# Editing a minibinder against a LysR family regulator

The target is a LysR family transcriptional regulator from Pseudomonadota.

Target sequence: MDRFLSIEAFVRVAETRSFAEAARQLGVTNSVVTHRVQQLERFIEAPLFHRSTRHVRLSEVGETYYKQCAEAVCMLTDLTAPMRG

Starting binder sequence: NSESSEDSPLEEVLEMIRLMRSSLRALKKIRDAVREGGNAEELLEKLEEYRKIYKKEFRRSGMDPDLERLEELFKRVKRLIEEAMQ

Computed backbone of the complex, before any changes:
């Protein structure tokens, strides 16, 4: 499992509050985003989002991880982006 | 019955994330130094030293599968350094 990709998906869903919008921003399908988030949830053995609501919101565990994951994703995105100058 | 034993997996994952952040920060510092005109030969040596360190740390923490991503990023930064040497 590539935990970097799963953390990236988690952060984008958390920030956009939408699996669909996260998918658009990452350039992948909704099912890929869902799968990556589920892989991370399986690794940590807890849900990162509340499953039974129509609105996407972080679980208590999700809130705990968010700050550090967001920093890592920022650096990962910057390192994988094309050079801008 | 409710037990408050769920915090142990939380601490383990936070430490893993901290290690990922540390390794990404090291790679970013070297990339930024290349962009600022730093000595390419010295930066290449520093990059190789950092690679040895984070590979050890990841291996000790059971994060061997995650090294693939870091190795990809390492190669990108190394290519940037090599281009700066030309």
């Amino acid at each position: 499992m590539d935990r970097f990709l799963s953390i990236e998906a988690f952060v984008r869903v958390a920030e956009t509050r939408s699996f669909a919008e996260a998918a658009r921003q990452l350039g992948v399908t909704n099912s890929v985003v869902t799968h990556r988030v589920q892989q991370l949830e399986r690794f940590i053995e807890a849900p990162l989002f509340h499953r039974s609501t129509r609105h996407v919101r972080l679980s208590e565990v999700g809130e705990t991880y968010y700050k550090q994951c967001a920093e890592a994703v920022c650096m990962l995105t910057d390192l994988t982006a094309p050079m801008r100058g | 019955n409710s037990e408050s034993s769920e915090d142990s997996p939380l601490e383990e994952v936070l430490e893993m994330i901290r290690l990922m952040r540390s390794s990404l920060r090291a790679l970013k510092k070297i990339r930024d130094a290349v962009r600022e005109g730093g000595n390419a030969e010295e930066l290449l040596e520093k990059l190789e030293e950092y690679r040895k360190i984070y590979k050890k740390e990841f291996r000790r923490s059971g994060m061997d599968p995650d090294l693939e991503r870091l190795e990809e990023l390492f190669k990108r930064v190394k290519r940037l350094i090599e281009e700066a040497m030309q």

Nothing here is measured: every structure and binding effect is a computational prediction.

## 1. Binder position 69

How does changing arginine 69 to threonine alter the interaction with the target?

Prediction: The interaction is enhanced, and this mutant becomes the running best. The arginine, in the binder's third helix, forms a salt bridge with target Asp2 and lies against Phe4, Leu5 and Leu76. Threonine keeps Phe4 and hydrogen-bonds to Asp2 through both side chain and backbone. A short polar residue may fit beside the target's N-terminus more comfortably than a long, flexible one.

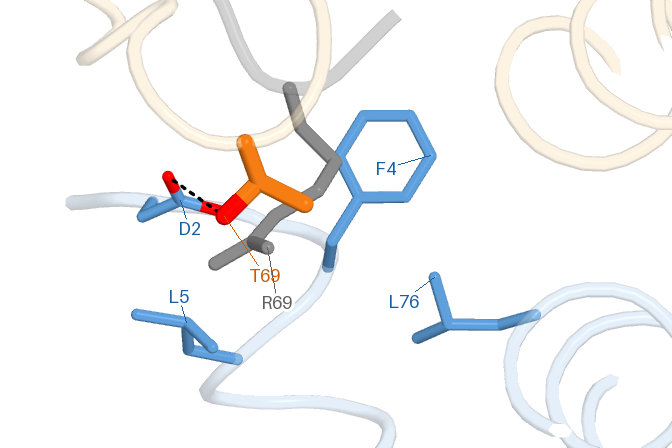
Arginine 69 to threonine near target Asp2, Phe4, Leu5 and Leu76, with the old side chain gray, the new one orange and target residues blue. These views use one predicted model apiece and draw its polar contacts as dashes; some don't hold up in repeat predictions, and the text doesn't count them.

## 2. Binder positions 9, 24 and 76

With proline 9 to glutamine, leucine 24 to proline and arginine 76 to glutamine, is binding tighter, looser or the same?

Prediction: Far looser, with no reliable placement on the target. Previously, binder Pro9 meets target Ile44 and Glu45, binder Arg76 meets Thr80, and binder Leu24 nestles among Phe4, Ala72, Met75, Leu76 and Leu79. A helix-breaking proline in that hydrophobic patch is the likeliest cause, though the edits are not tested separately.

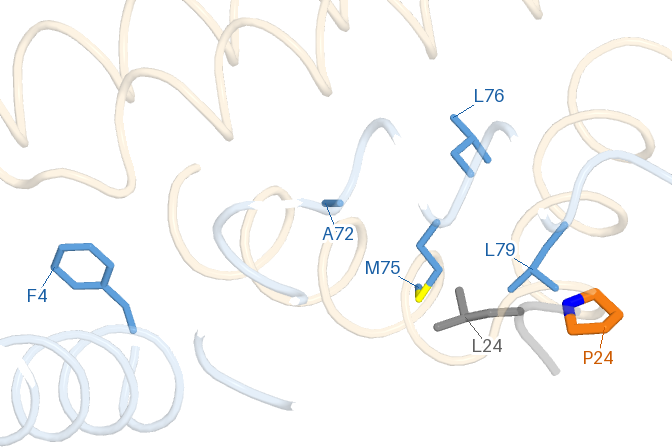
Leucine 24 to proline, with target Phe4, Ala72, Met75, Leu76 and Leu79.

## 3. Binder position 10

Does leucine 10 to glutamine push affinity up or down?

Prediction: Up, and the edit joins threonine 69 in the running best. The leucine, early in the first helix, rests on target Tyr65, whereas glutamine only grazes Tyr65 and Ile44. That hardly explains the gain. The benefit may be indirect, since binder Met20 now reaches target Arg3 and binder Asp66 hydrogen-bonds to that arginine's backbone.

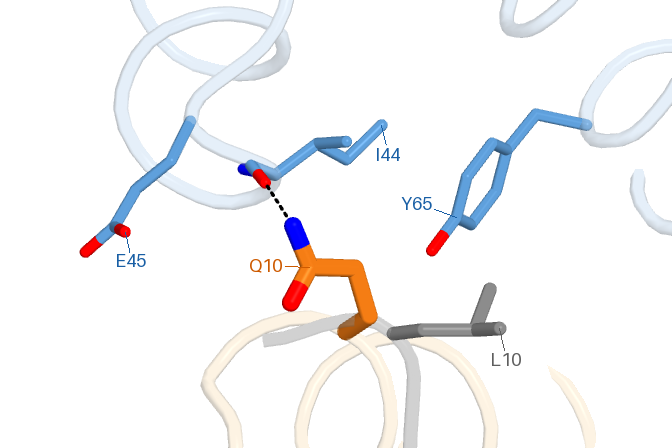
Leucine 10 to glutamine, with target Ile44, Glu45 and Tyr65.

## 4. Binder position 66

Is the aspartate 66 to glutamine mutant worth pursuing?

Prediction: No, it binds worse than the running best. The aspartate, in the third helix, holds target Arg3 by a salt bridge and a hydrogen bond to its backbone. Glutamine still touches target Arg3 and Phe4 but makes neither bond. Losing them seems to outweigh any relief from the nearby negative charge of target Asp2.

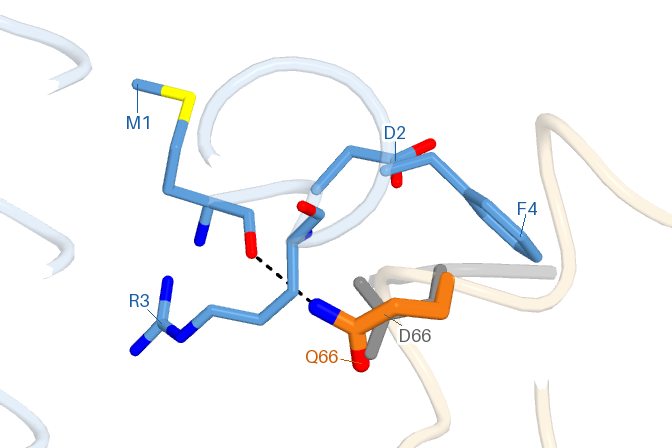
Aspartate 66 to glutamine, with target Met1, Asp2, Arg3 and Phe4.

## 5. Binder position 14

What does leucine 14 to phenylalanine do to the interaction?

Prediction: It leaves the interaction essentially unaltered, so leucine stays. Both side chains reach from the first helix to target Tyr65 and Gln68, and the ring adds Thr64. There appears to be room for extra bulk but little reward for it.

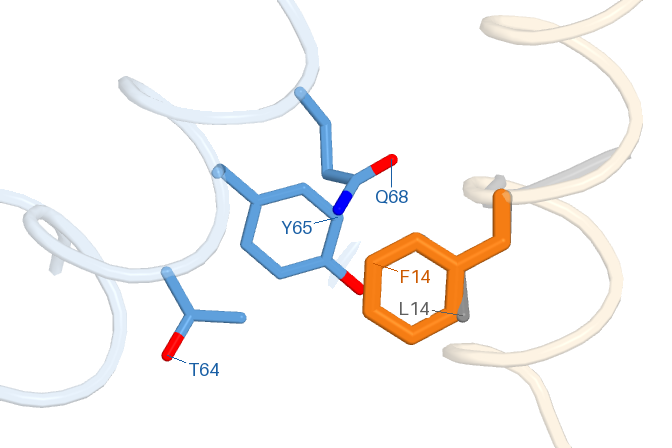
Leucine 14 to phenylalanine, with target Thr64, Tyr65 and Gln68.

## 6. Binder position 66

What is the verdict on aspartate 66 to glutamate: tighter, looser or the same?

Prediction: Looser, so aspartate stays. Glutamate preserves both bonds to target Arg3, but binder Met20 slips off Arg3 and binder Phe58 off target Phe4. Charge alone is apparently not enough. Glutamate and glutamine are both one carbon longer than aspartate, which may disturb the neighboring fit.

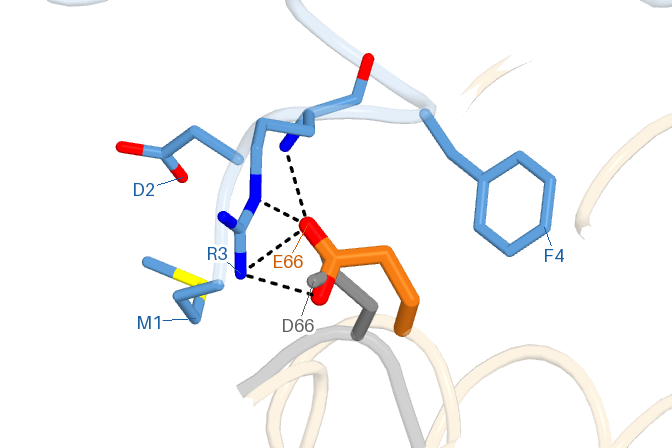
Aspartate 66 to glutamate, with target Met1, Asp2, Arg3 and Phe4.

## 7. Binder positions 10, 21 and 66

Which way do glutamine 10 to isoleucine, arginine 21 to tyrosine and aspartate 66 to glutamate move affinity?

Prediction: Far down, and none is kept. Isoleucine settles on target Tyr65, and glutamate retains the salt bridge to target Arg3. Tyrosine, midway along the first helix, lies against target Glu71, Ala72 and Met75 but lacks the arginine's hydrogen bonds to Gln68. Glutamate is unfavorable alone, and the other edits probably deepen the loss.

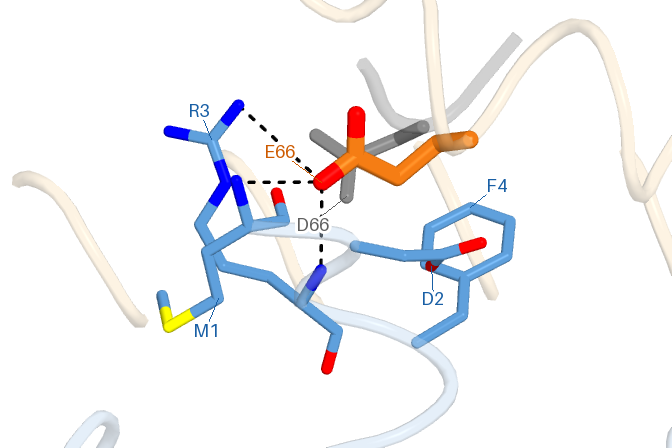
Aspartate 66 to glutamate in this triple mutant, with target Met1, Asp2, Arg3 and Phe4.

## 8. Binder positions 14, 70 and 80

Is a mutant with leucine 14 to isoleucine, leucine 70 to isoleucine and leucine 80 to alanine worth pursuing?

Prediction: No, it binds worse, and the leucines stay. Position 14 now only skims target Tyr65 and Gln68, while positions 70 and 80, in the third helix, lose their faint contacts with target Phe4 and Met83. Looser hydrophobic packing could explain this, but no single edit can be blamed.

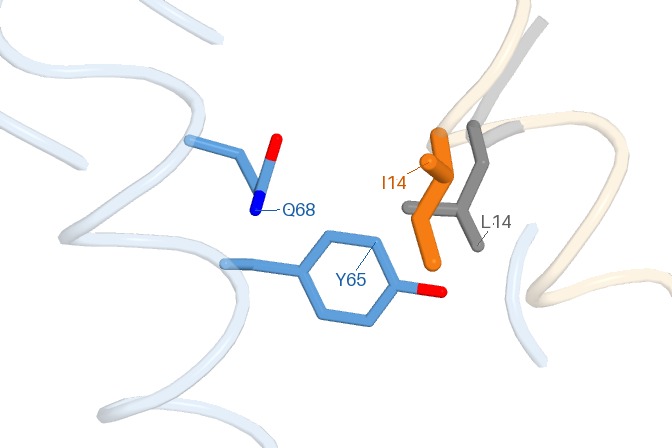
Leucine 14 to isoleucine, with target Tyr65 and Gln68.

## 9. Binder positions 16, 36 and 65

How do methionine 16 to glutamate, glutamate 36 to alanine and proline 65 to lysine alter the interaction?

Prediction: The interaction is enhanced, and all three enter the running best. In the first helix, Glu16 gives up methionine's contact with target Phe43 but gains a salt bridge to Arg3. In the third, Lys65 keeps proline's contact with target Met1 and adds Asp2. Position 36 has no lasting target contact either way. Better charge matching at the target's N-terminus is plausible, though the credit belongs to the set.

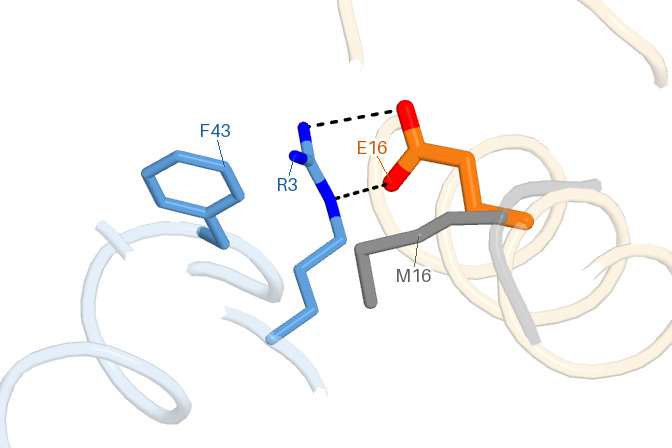
Methionine 16 to glutamate, with target Arg3 and Phe43.

## 10. Binder position 63

Does methionine 63 to glutamine make binding tighter, looser or the same?

Prediction: Far looser, so methionine stays. From the loop before the third helix, it leans on target Arg3, which glutamine scarcely reaches. This small contact change does not fully explain so large a drop. The hydrophobic side chain may also hold the loop in shape.

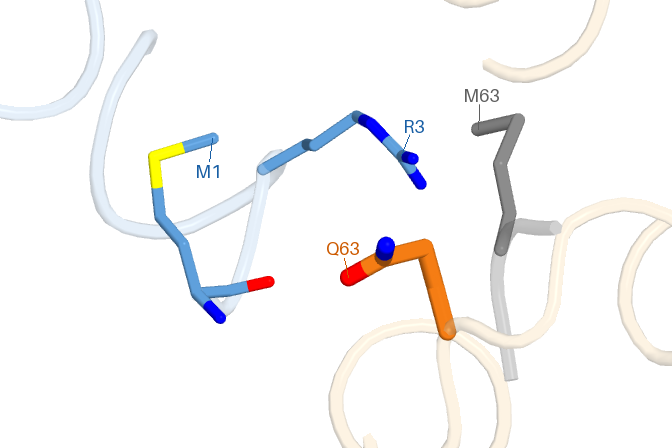
Methionine 63 to glutamine, with target Met1 and Arg3.

## 11. Binder position 45

Does glutamate 45 to lysine raise or lower affinity?

Prediction: Neither, it seems, and the running best stands. This position in the second helix makes no persistent contact with the target as either residue, which probably explains why reversing its charge matters so little.

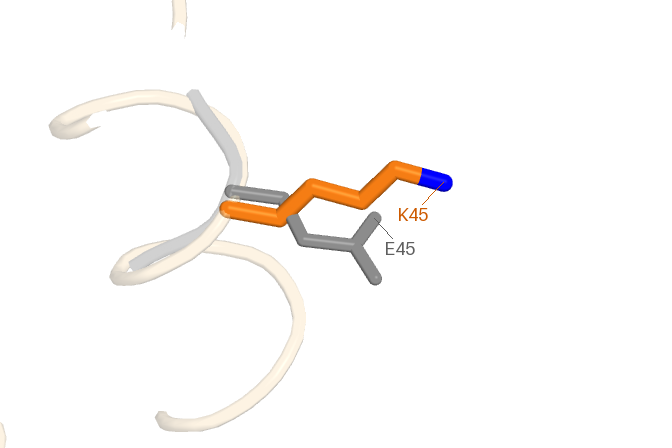
Glutamate 45 to lysine, with no target residue close enough to draw.

## 12. Binder position 23

Is serine 23 to alanine worth pursuing?

Prediction: Not for binding, which is about unchanged, so serine stays. It brushes target Phe4 from the first helix, and alanine loses that marginal contact. The hydroxyl appears to contribute little.

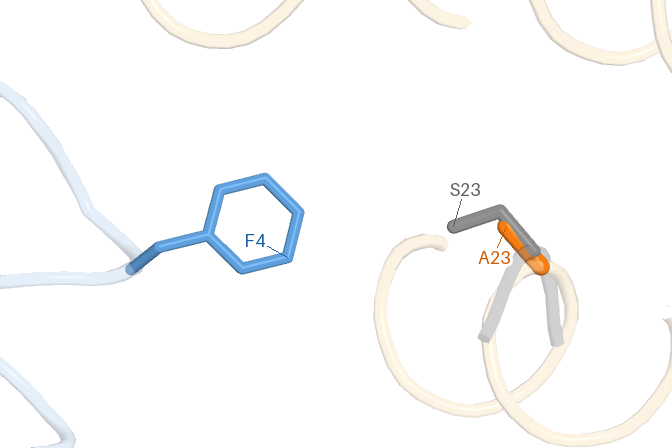
Serine 23 to alanine, with target Phe4.

## 13. Binder positions 17, 65 and 76

What do isoleucine 17 to methionine, lysine 65 to glutamine and arginine 76 to tryptophan do to the interaction?

Prediction: The interaction is greatly diminished, and none is kept. Binder Ile17 fits against target Tyr65, Gln68 and Cys69, whereas methionine keeps only Cys69 and turns to Ile7. Glutamine loses target Met1 and brings no positive charge to Asp2. Tryptophan trades target Thr80 for Met83. Any of these shifts could contribute.

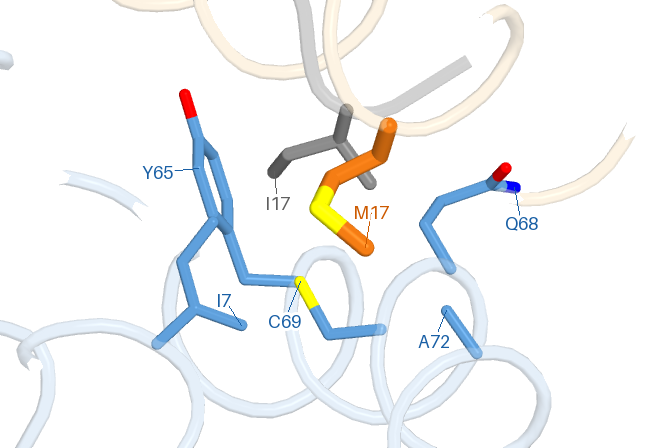
Isoleucine 17 to methionine, with target Ile7, Tyr65, Gln68, Cys69 and Ala72.

## 14. Binder positions 10, 21 and 66

With glutamine 10 to lysine, arginine 21 to tyrosine and aspartate 66 to glutamate, is binding tighter, looser or the same?

Prediction: Far looser, and the running best stands. Lysine gains a salt bridge to target Glu45. However, tyrosine forfeits the arginine's hydrogen bond to target Gln68 and salt bridge to Glu71, and position 66 loses its salt bridge to target Arg3. Both mutants pairing Tyr21 with Glu66 fare much worse, which casts suspicion on that pair without isolating tyrosine.

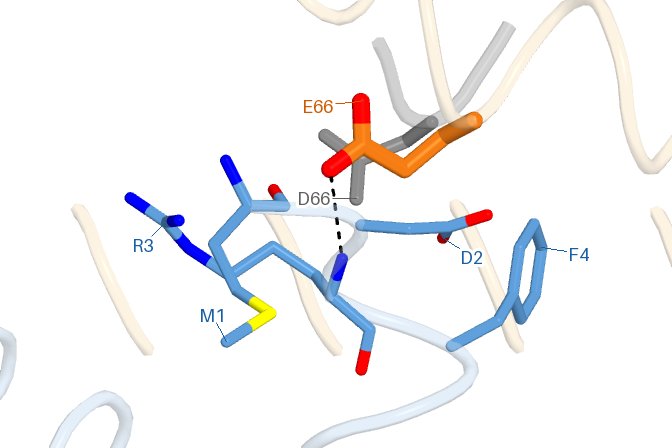
Aspartate 66 to glutamate in this triple mutant, with target Met1, Asp2, Arg3 and Phe4.

## 15. Binder positions 27, 58 and 65

Do leucine 27 to valine, phenylalanine 58 to methionine and lysine 65 to arginine push affinity up or down?

Prediction: Far down, so all are dropped. Valine still meets target Leu79, but methionine, in the second helix, loses phenylalanine's contact with target Phe4. Arginine leaves target Met1 and only grazes Asp2, to which binder Thr69 also loses a hydrogen bond. Together, the edits seem to loosen the hold on the target's N-terminus.

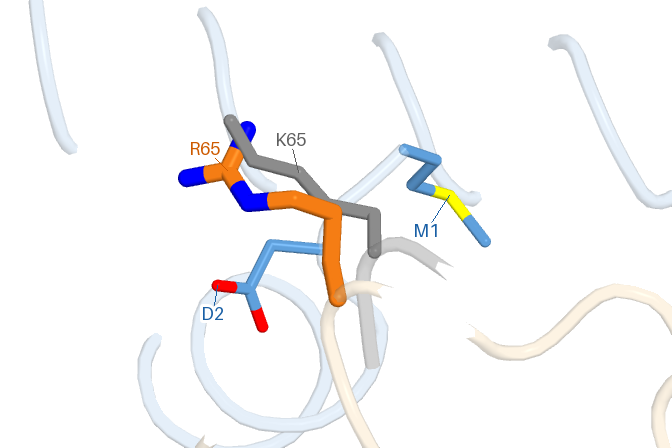
Lysine 65 to arginine, with target Met1 and Asp2.

## 16. Binder position 11

Is the glutamate 11 to isoleucine mutant worth pursuing?

Prediction: Not for binding; it is much the same, and glutamate stays. Either residue only skims target Tyr65 from the first helix, so the hydrophobic side chain probably finds little to bury against.

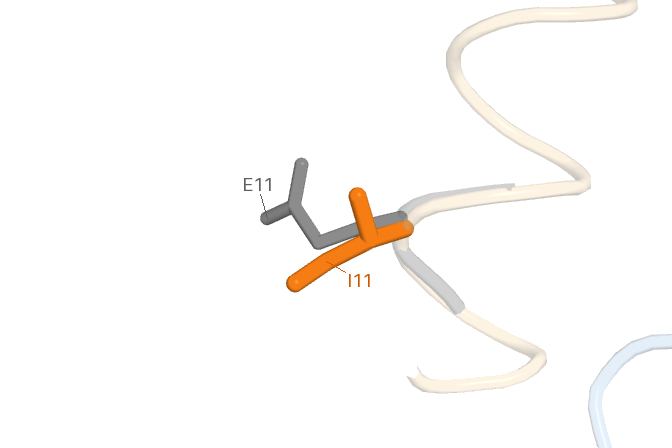
Glutamate 11 to isoleucine, with no target residue close enough to draw.

## 17. Binder positions 13, 20 and 62

How do valine 13 to serine, methionine 20 to isoleucine and glycine 62 to alanine alter the interaction?

Prediction: The interaction is diminished, and none is kept. Serine gains a hydrogen bond to target Tyr65 but loses valine's contact with Ile44. Isoleucine keeps target Arg3 and Phe4 but misses Ile7. Loop position 62 stays at the fringe of target Arg3. The new bond may not repay the lost hydrophobic packing, though the edits' separate effects are unknown.

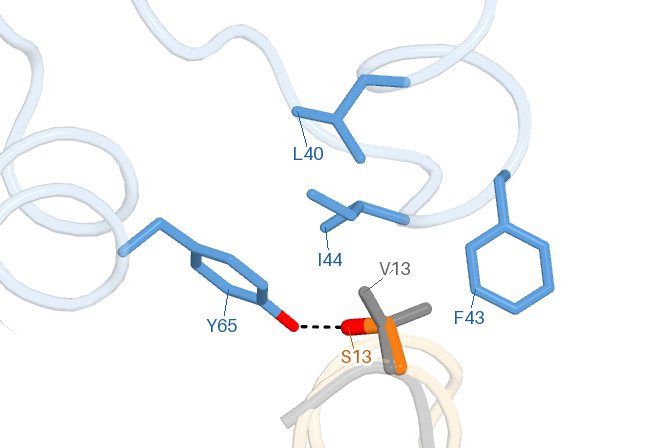
Valine 13 to serine, with target Leu40, Phe43, Ile44 and Tyr65.

## What this target wants

The best design overall is mutant 9, predicted to bind far better than the start. It carries arginine 69 to threonine, leucine 10 to glutamine, methionine 16 to glutamate, glutamate 36 to alanine and proline 65 to lysine.

Final binder sequence: NSESSEDSPQEEVLEEIRLMRSSLRALKKIRDAVRAGGNAEELLEKLEEYRKIYKKEFRRSGMDKDLETLEELFKRVKRLIEEAMQ

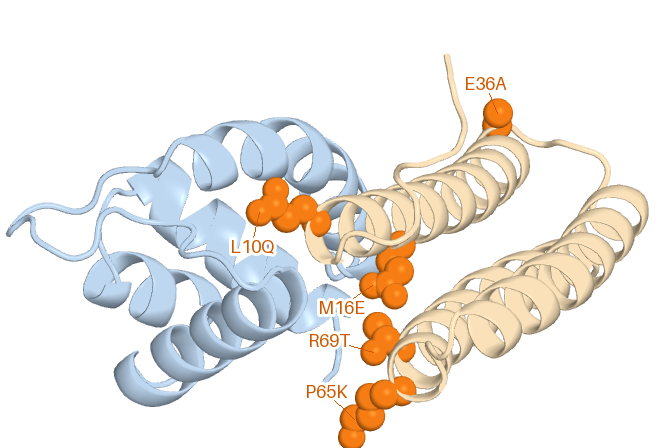
The final complex, with the target pale blue, the binder pale orange and side chains that differ from the start as orange spheres.

The predictions favor a hydrophobic stripe along the binder's first helix. Val13, Leu14 and Ile17 gather around target Tyr65, while Met20, Leu24 and Leu27 cover the patch formed by target Phe4, Ile7, Met75, Leu76 and Leu79. Polar residues border the stripe: binder Gln10 sits at one end, Arg21 bonds to target Gln68 and Glu71, and Arg31 pairs with target Asp78. Much of this rests on modelled contacts and combined edits.

At the target's N-terminus, the predictions favor matched charge and close fit. Binder Glu16 and Asp66 pair with target Arg3, and binder Lys65 and Thr69 meet target Asp2. Hydrophobic Met63 and Phe58 of the binder lie against target Arg3 and Phe4, respectively. Single edits support a short acid at 66, threonine over arginine at 69, glutamine over leucine at 10 and methionine over glutamine at 63.

The predictions argue against lengthening Asp66, making position 63 polar and, less certainly, putting proline at 24, tyrosine at 21 or trimming the hydrophobic contacts. The edits tried at peripheral positions 11, 23 and 45 offer no expected gain.